# Substitutions in a minibinder against a fungal glutathione S-transferase

The starting design was a 79-residue, three-helix minibinder against a glutathione S-transferase from Fungi incertae sedis. All structures and binding effects here are model predictions, and experiments might show otherwise.

Target: MASDSDAPITLYTFETPNGWKPSIVLEELNVRYNVKRLDISTNAQKEPWFLKINPNGRIPAIVDHQHGEFRVFESGAILLWLVQNYDPEHKLWPSDPKLQSEVMQWVMFQMAGVGPMQGQANHFALFTKEKVPYAIERYKNETKRLYMVLESQLDGQEYLVNNQYTIADITNFTWVLLHQLLDLDISDLPNLKAWLKRIAARPAVEKGLKVPQASKFMSDCLDALGKD

Starting design: SAQEEYEESIAYFDQLMEVVEKTMIMMGPSAEGEILLDQLQALKDRYIEAFENGDEEAQEEAVEEAEEIAENMFEALFM

This is the structural model for those sequences.
């Protein structure tokens, strides 16, 4: 509510799977931050002042006041910046360079695969009047295939990289959690279901999913997950 | 057929209102979701009246306005 003038981070966000990625990381790292909710129904993210922070005019974005008003956009880049500068205990980011590469491989898997494919599936299935059955099935099938890749990676471990909870998990989690919007059946993906439940049970995740505001839709998704 | 187009358009309005309910309206009575739901309901009512009056131009206008709302919602939520 009231801004914290000493907080190192200002987070520009909205209630979206991309927006929840940095709020979850900030809560996990106990970093203080101010929240600026951009009402994207009024195109606030396209105003000239915000385009100076993110020229692509989208949320999330951050400004890091502790590092010379440094601005970062793209949710994956934001997560990397936060763990590089605010995770000295390596809670979400391993110190070994090969493990760091593996974390970034799974971050980029989400940024280039899961996000765009699931997003287009949402578009064609839910937001268009003209139905293009081939497009709907193509994007839903690729989304499910990518979930199956995650399922396979989780065989024999609790998290995506070296059995450690990292930004790789957080990046994928917020999108996979929304599978219900497409009625995608994940009952055949038990490792993925267990992984969702494991991450959802974390207090920092519960807090981060309520930023900028609590959402009954998200609460219903979490309730449905617990019943399975 | 005109009846098929009617049924598809009604289903579209209902689909969009369901998406709003699932994703936005549960934030509270004054939230963006409630405003969007009211707008979509008003567009659906306008469409039905236009169909009953045989006014194809008004039918198309109502659908186009809903499509614009839908595109803004999609960009907001998933881009």
């Amino acid at each position: 509510m009231a801004s914290d003038s000493d907080a190192p981070i200002t987070l520009y966000t909205f209630e979206t799977p991309n927006g929840w990625k940095p709020s979850i990381v900030l809560e996990e790292l106990n970093v203080r931050y101010n929240v600026k909710r951009l009402d994207i129904s009024t195109n606030a993210q396209k105003e000239p002042w915000f385009l100076k922070i993110n020229p692509n005019g989208r949320i999330p974005a951050i400004v890091d006041h502790q590092h010379g008003e440094f601005r970062v956009f793209e949710s994956g880049a934001i997560l990397l910046w936060l763990v590089q500068n605010y995770d000295p205990e390596h809670k979400l980011w391993p110190s070994d360079p090969k493990l760091q590469s593996e974390v970034m491989q799974w971050v980029m898997f989400q940024m280039a695969g899961v996000g765009p494919m699931q997003g287009q599936a949402n578009h064609f299935a839910l937001f268009t009047k003209e139905k293009v059955p081939y497009a709907i099935e193509r994007y839903k099938n690729e989304t499910k295939r990518l979930y199956m890749v995650l399922e396979s990676q989780l065989d024999g471990q609790e998290y995506l990289v070296n059995n450690q909870y990292t930004i790789a998990d957080i990046t994928n989690f917020t999108w996979v959690l929304l599978h219900q919007l497409l009625d995608l059946d994940i009952s055949d993906l038990p490792n993925l279901k267990a992984w969702l439940k494991r991450i959802a049970a974390r207090p920092a995740v519960e807090k981060g999913l309520k930023v900028p505001q609590a959402s009954k839709f998200m609460s219903d998704c979490l309730d449905a997950l617990g019943k399975d | 057929s005109a009846q098929e187009e009617y049924e598809e358009s009604i289903a579209y309005f209902d689909q969009l209102m369901e998406v709003v309910e699932k994703t936005m309206i549960m934030m509270g009575p004054s939230a963006e979701g409630e405003i969007l739901l009211d707008q979509l309901q008003a567009l659906k009512d306008r469409y039905i009246e236009a169909f009953e009056n045989g006014d194809e131009e008004a039918q198309e206008e109502a659908v186009e306005e809903a499509e614009e709302i839908a595109e803004n919602m999609f960009e907001a939520l998933f881009m």

Binder helices 1 and 3 gathered hydrophobic side chains around the target's Phe127. The loop after helix 1 lay against target Phe14 and Glu15, while helix 2 reached target Arg37 and Asp39. This design was the first running best.

## 1. Glutamine in place of Thr23

Thr23, in binder helix 1, packed against target Leu181. The prediction for glutamine: probably a worse binder. Gln23 found no steady partner, and binder Met24 left target Phe14, although binder Ile25 reached target Phe217. A long polar side chain may suit this hydrophobic spot poorly.

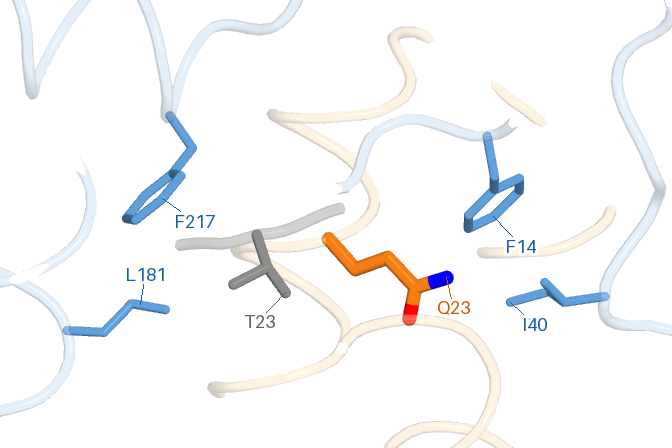
Glutamine (orange) in place of Thr23 (gray), with target Phe14, Ile40, Leu181 and Phe217 (blue). The close-ups each come from a single predicted structure, whose polar contacts are dashed; the text goes by what most predictions agree on, which may be fewer bonds.

## 2. Tryptophan in place of Val63

Val63, in binder helix 3, rested against target Lys129. With tryptophan there, the binder was expected to bind worse. Trp63 touched the same lysine, so the extra bulk brought no new partner, but the contacts did not explain the decline.

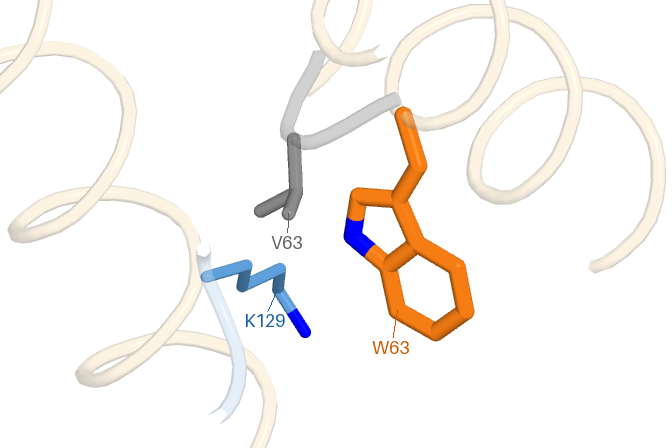
Tryptophan in place of Val63, with target Lys129.

## 3. Valine in place of Tyr12

Tyr12, in binder helix 1, packed against target Thr128 and Lys129 and hydrogen-bonded to the backbone of target Phe127. The valine variant was predicted to bind far worse, and could not be placed reliably on the target. Valine was probably too short to cover the surface the ring had occupied.

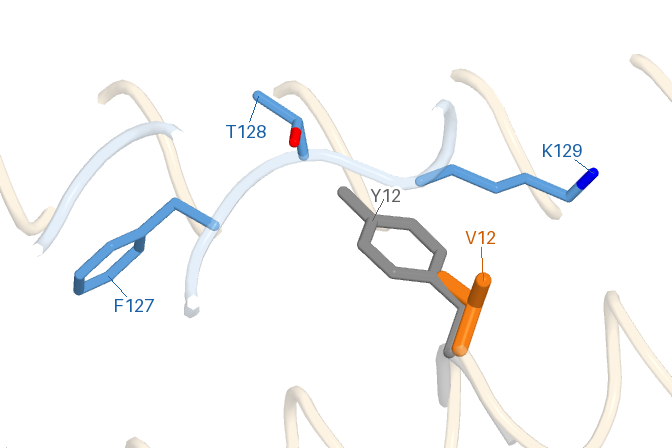
Valine in place of Tyr12, overlaid on the earlier pose, with target Phe127, Thr128 and Lys129.

## 4. Isoleucine in place of Lys22, tyrosine in place of Val63 and Glu75

The binder's Lys22 grazed target Leu181 and Phe217, its Val63 touched target Lys129, and its Glu75 formed a salt bridge with target Lys46. Together, the substitutions likely made a far looser binder than the running best, by prediction. No dependable pose emerged. Removing the salt bridge may have contributed, but the effects could not be separated.

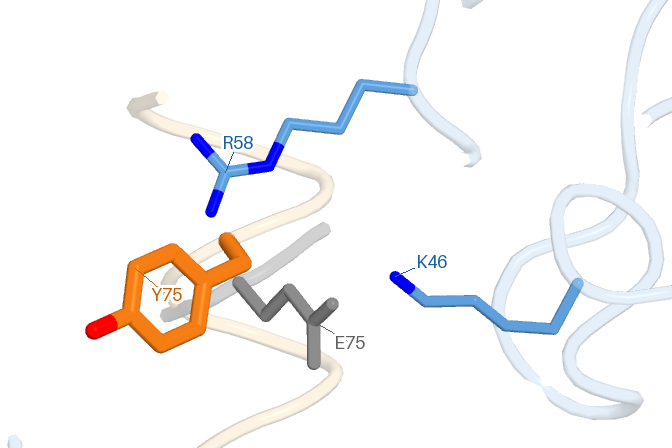
Tyrosine in place of Glu75, with target Lys46 and Arg58.

## 5. Alanine in place of Glu75

Glu75, in binder helix 3, paired with target Lys46. The modelled result for alanine: probably weaker binding. Ala75 only brushed target Arg58, and the salt bridge was gone. This basic patch appeared to favor an acidic partner.

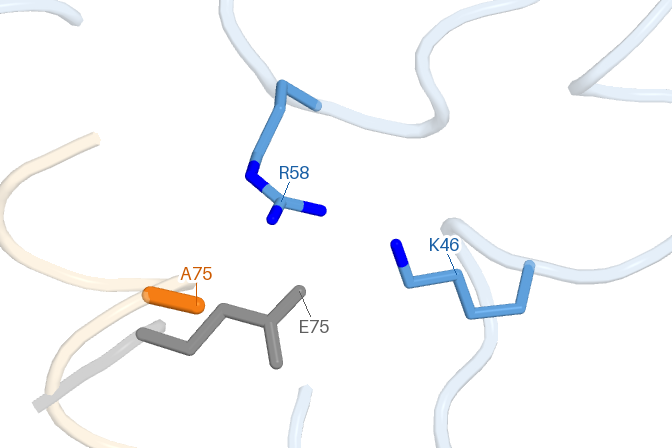
Alanine in place of Glu75, with target Lys46 and Arg58.

## 6. Aspartate in place of Glu67

Glu67, in binder helix 3, made only glancing contact with target Lys129. With aspartate there, the binder was expected to bind better, and this became the running best.

Asp67 had no steady target contact. Elsewhere, binder Ser9 gained a hydrogen bond to target Lys129, and binder Lys22 and Ile25 formed backbone hydrogen bonds with target Phe217 and Lys216, respectively. Binder Tyr12 lost its hydrogen bond, and binder Val63 left target Lys129. The benefit may have come indirectly, through a shift in seating.

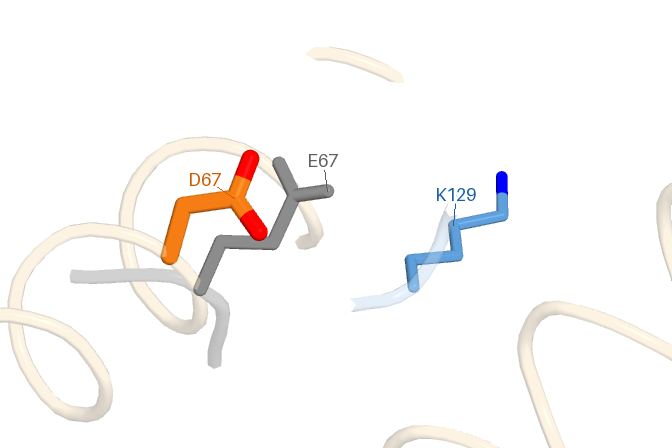
Aspartate in place of Glu67, with target Lys129.

## 7. Tryptophan in place of Phe74

Phe74, in binder helix 3, packed against target Gly119, His123 and Phe127. The tryptophan variant was predicted to bind better and became the running best.

Trp74 kept those partners, added target Gln120 and Asn122, and hydrogen-bonded to the backbone of target Gly119. Its larger ring probably filled the site more fully while offering an NH donor that phenylalanine lacks.

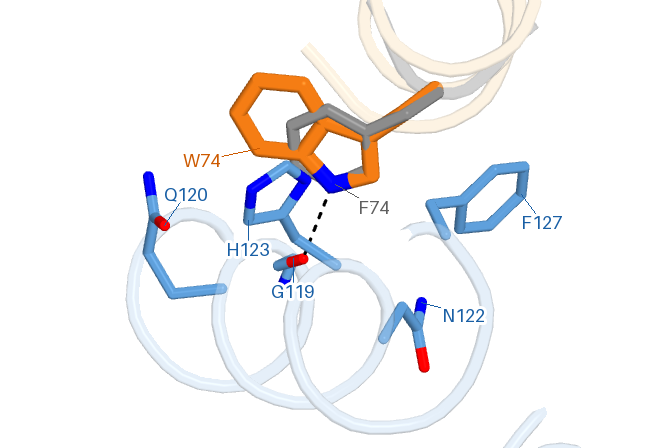
Tryptophan in place of Phe74, with target Gly119, Gln120, Asn122, His123 and Phe127.

## 8. Isoleucine in place of Thr23

Binder Thr23 still leaned on target Leu181. Isoleucine made the modelled binder far looser than the running best. Ile23 merely grazed target Phe127, while binder Met26 lost target Phe14 and binder Met27 lost its packing and backbone hydrogen bond with target Ala214. Since glutamine had also fared worse, larger side chains here may disturb the adjoining loop, whatever their polarity.

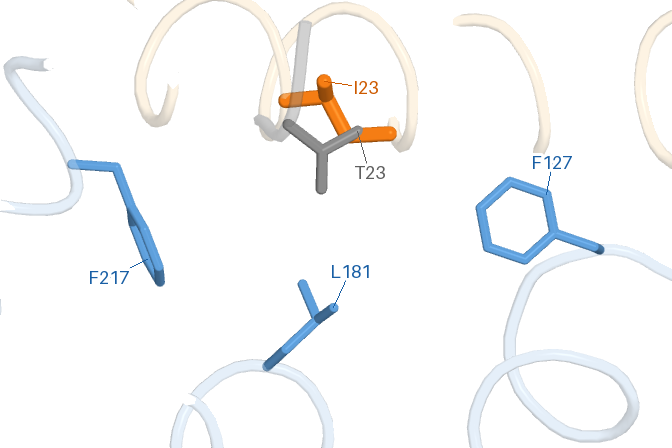
Isoleucine in place of Thr23, with target Phe127, Leu181 and Phe217.

## 9. Threonine in place of Glu32

Glu32, in binder helix 2, packed against target Phe14, Asp39 and Ser41. It formed a salt bridge with target Arg37 but sat close to the like charge of Asp39. The prediction for threonine: probably a neutral change, so it was not kept.

Thr32 hydrogen-bonded to both charged residues, perhaps trading the salt bridge evenly for relief from repulsion. Binder Thr23 and Met27 gained target Phe217 and Ser215, respectively, while binder Met26 left target Phe14.

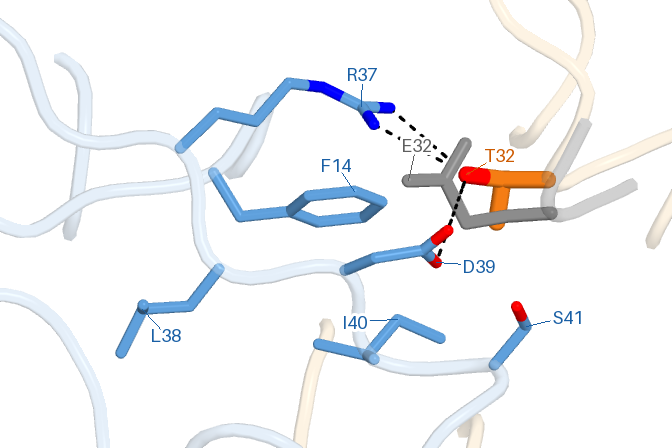
Threonine in place of Glu32, with target Phe14, Arg37, Asp39 and neighboring residues.

## 10. Lysine in place of Ala31, threonine in place of Glu32, glutamate in place of Arg46

Binder Glu32 faced target Arg37 and Asp39, whereas the binder's Ala31 (loop) and Arg46 (helix 2) had no steady target partners. With all three substitutions, binding was expected to improve, and all were carried into the running best.

Thr32 made the same hydrogen bonds as in candidate 9, and binder Pro29 lost a hydrogen bond to target Gln213. Threonine alone had been neutral, which suggested a role for Lys31, Glu46 or the combination. Neither of those residues touched the target steadily, leaving the gain unexplained.

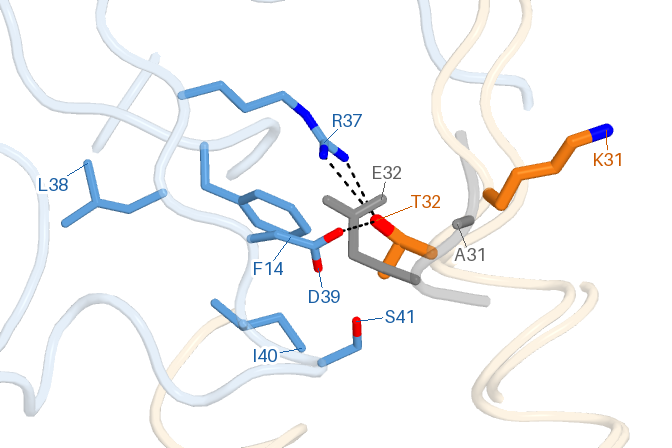
Threonine in place of Glu32 and lysine in place of Ala31, with target Phe14, Arg37, Asp39 and neighboring residues.

## 11. Alanine in place of Lys22

Lys22, in binder helix 1, skimmed target Phe217. The alanine variant was predicted to bind about equally and was not kept. Ala22 made the same light contact, suggesting that the lysine side chain had added little.

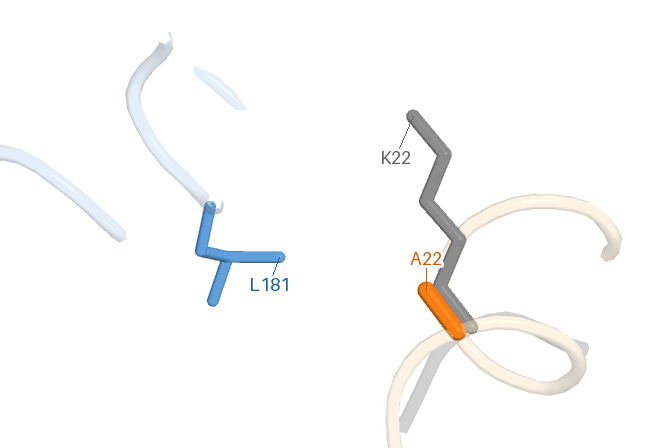
Alanine in place of Lys22, with target Leu181.

## 12. Valine in place of Tyr12, serine in place of Thr23, alanine in place of Phe78

Binder Tyr12 packed against target Thr128 and Lys129, and binder Thr23 against target Leu181 and Phe217. Binder Phe78 lay among target Asn122, Phe127, Trp175 and Leu181. The combination made the modelled binder far looser than the running best, with no reliable placement. Every substitution removed packing surface, but Val12 alone had been very damaging earlier, so the cost of the others remained unknown.

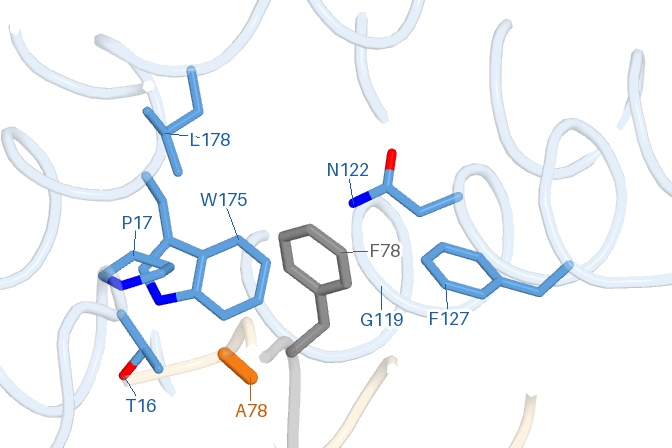
Alanine in place of Phe78, overlaid on the earlier pose, with target Asn122, Phe127, Trp175 and nearby residues.

## 13. Phenylalanine in place of Tyr12

Binder Tyr12 lay against target Thr128 and Lys129. The computed result for phenylalanine: probably no real change, and tyrosine stayed. Phe12 kept both contacts. Together with the valine result, this suggested that the ring mattered and the hydroxyl was dispensable.

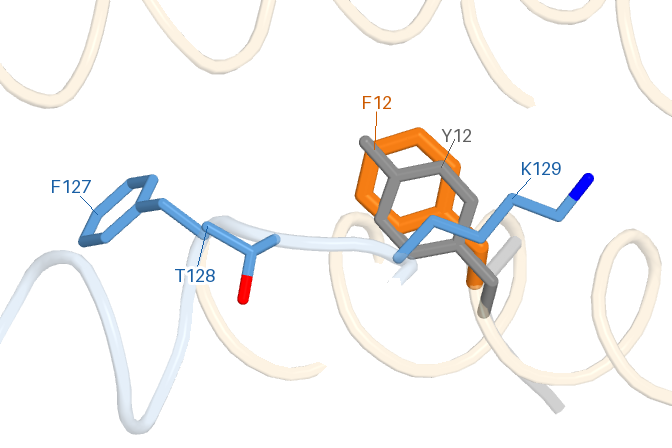
Phenylalanine in place of Tyr12, with target Phe127, Thr128 and Lys129.

## 14. Isoleucine in place of Thr23, aspartate in place of Thr32, phenylalanine in place of Trp74

The binder's Thr23 touched target Leu181 and Phe217, its Thr32 hydrogen-bonded to target Arg37 and Asp39, and its Trp74 sat against target Gly119 and its neighbors. With these substitutions, the binder was expected to bind far worse.

Ile23 kept only Leu181. Asp32 formed a salt bridge with Arg37 but brought negative charge back beside Asp39. Phe74 lost the hydrogen bond and extra packing, and binder Ile25 left target Lys216. Earlier candidates pointed to Ile23 and Phe74 as likely liabilities, though their shares here were unclear.

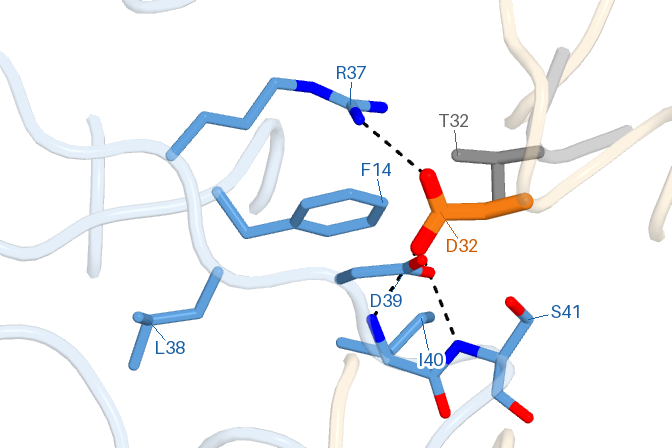
Aspartate in place of Thr32, with target Phe14, Arg37, Asp39 and neighboring residues.

## 15. Aspartate in place of Glu8, alanine in place of Asn72, glutamine in place of Met79

Binder Glu8 and Asn72 brushed target Lys129 and Asn43, respectively. Met79, the binder's last residue, packed against target Arg58 and made a backbone hydrogen bond to target Asn18. The variant was predicted to bind far worse.

Those contacts persisted, and Gln79 added a hydrogen bond to Arg58. Other contacts shifted, with binder Gln15, Thr23 and Met24 losing links to target Thr128, Leu181 and Phe14, respectively. Those losses may have outweighed the gains, but no single substitution could be blamed.

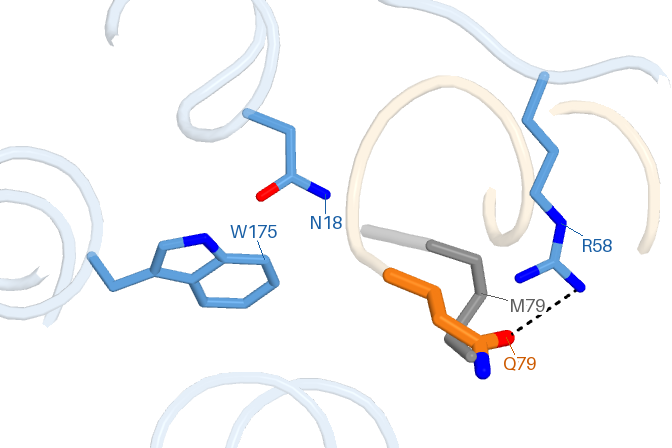
Glutamine in place of Met79, with target Asn18, Arg58 and Trp175.

## 16. Phenylalanine in place of Met24

Met24, in the binder's loop, packed against target Phe14 and Ile40. Phenylalanine made the modelled binder looser than the running best. Phe24 kept both partners, while binder Ile35 and Phe78 gained target Ser41 and Gly119, respectively. The contacts did not account for the decline, though flexible methionine may fit better than a rigid ring.

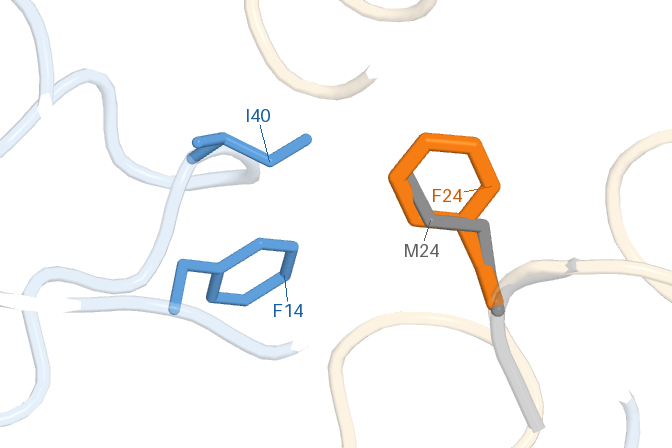
Phenylalanine in place of Met24, with target Phe14 and Ile40.

## The final design

Candidate 10 was the overall best, carrying Lys31, Thr32, Glu46, Asp67 and Trp74. It was predicted to bind far better than the starting design, with a confidently modelled interface.

Final design: SAQEEYEESIAYFDQLMEVVEKTMIMMGPSKTGEILLDQLQALKDEYIEAFENGDEEAQEEAVEEADEIAENMWEALFM

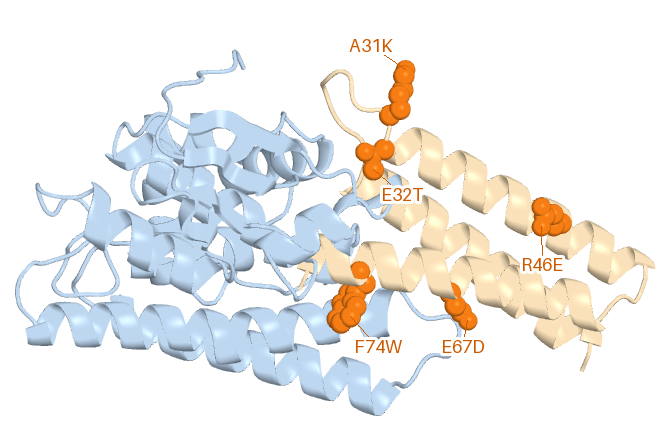
The final complex, with the target pale blue, the binder pale orange and side chains that differ from the start as orange spheres.

## What the target wanted from a binder

The predictions favored a hydrophobic cluster around target Phe127, supplied by binder Leu16, Val19, Ala70, Met73, Trp74 and Phe78. They preferred tryptophan at binder position 74, an aromatic ring at 12 against target Thr128 and Lys129, and glutamate at 75 facing target Lys46 and Arg58. Compact threonine suited binder position 23, beside a methionine-rich loop lying against target Phe14 and Gln213 to Lys216. Binder position 32 accepted glutamate or threonine, and Asp67 and the Lys31, Thr32 and Glu46 combination seemed to help indirectly.

In the binder, the predictions argued against shrinking the ring at 12, enlarging Thr23, removing the charge at 75, or placing phenylalanine at 24 or tryptophan at 63.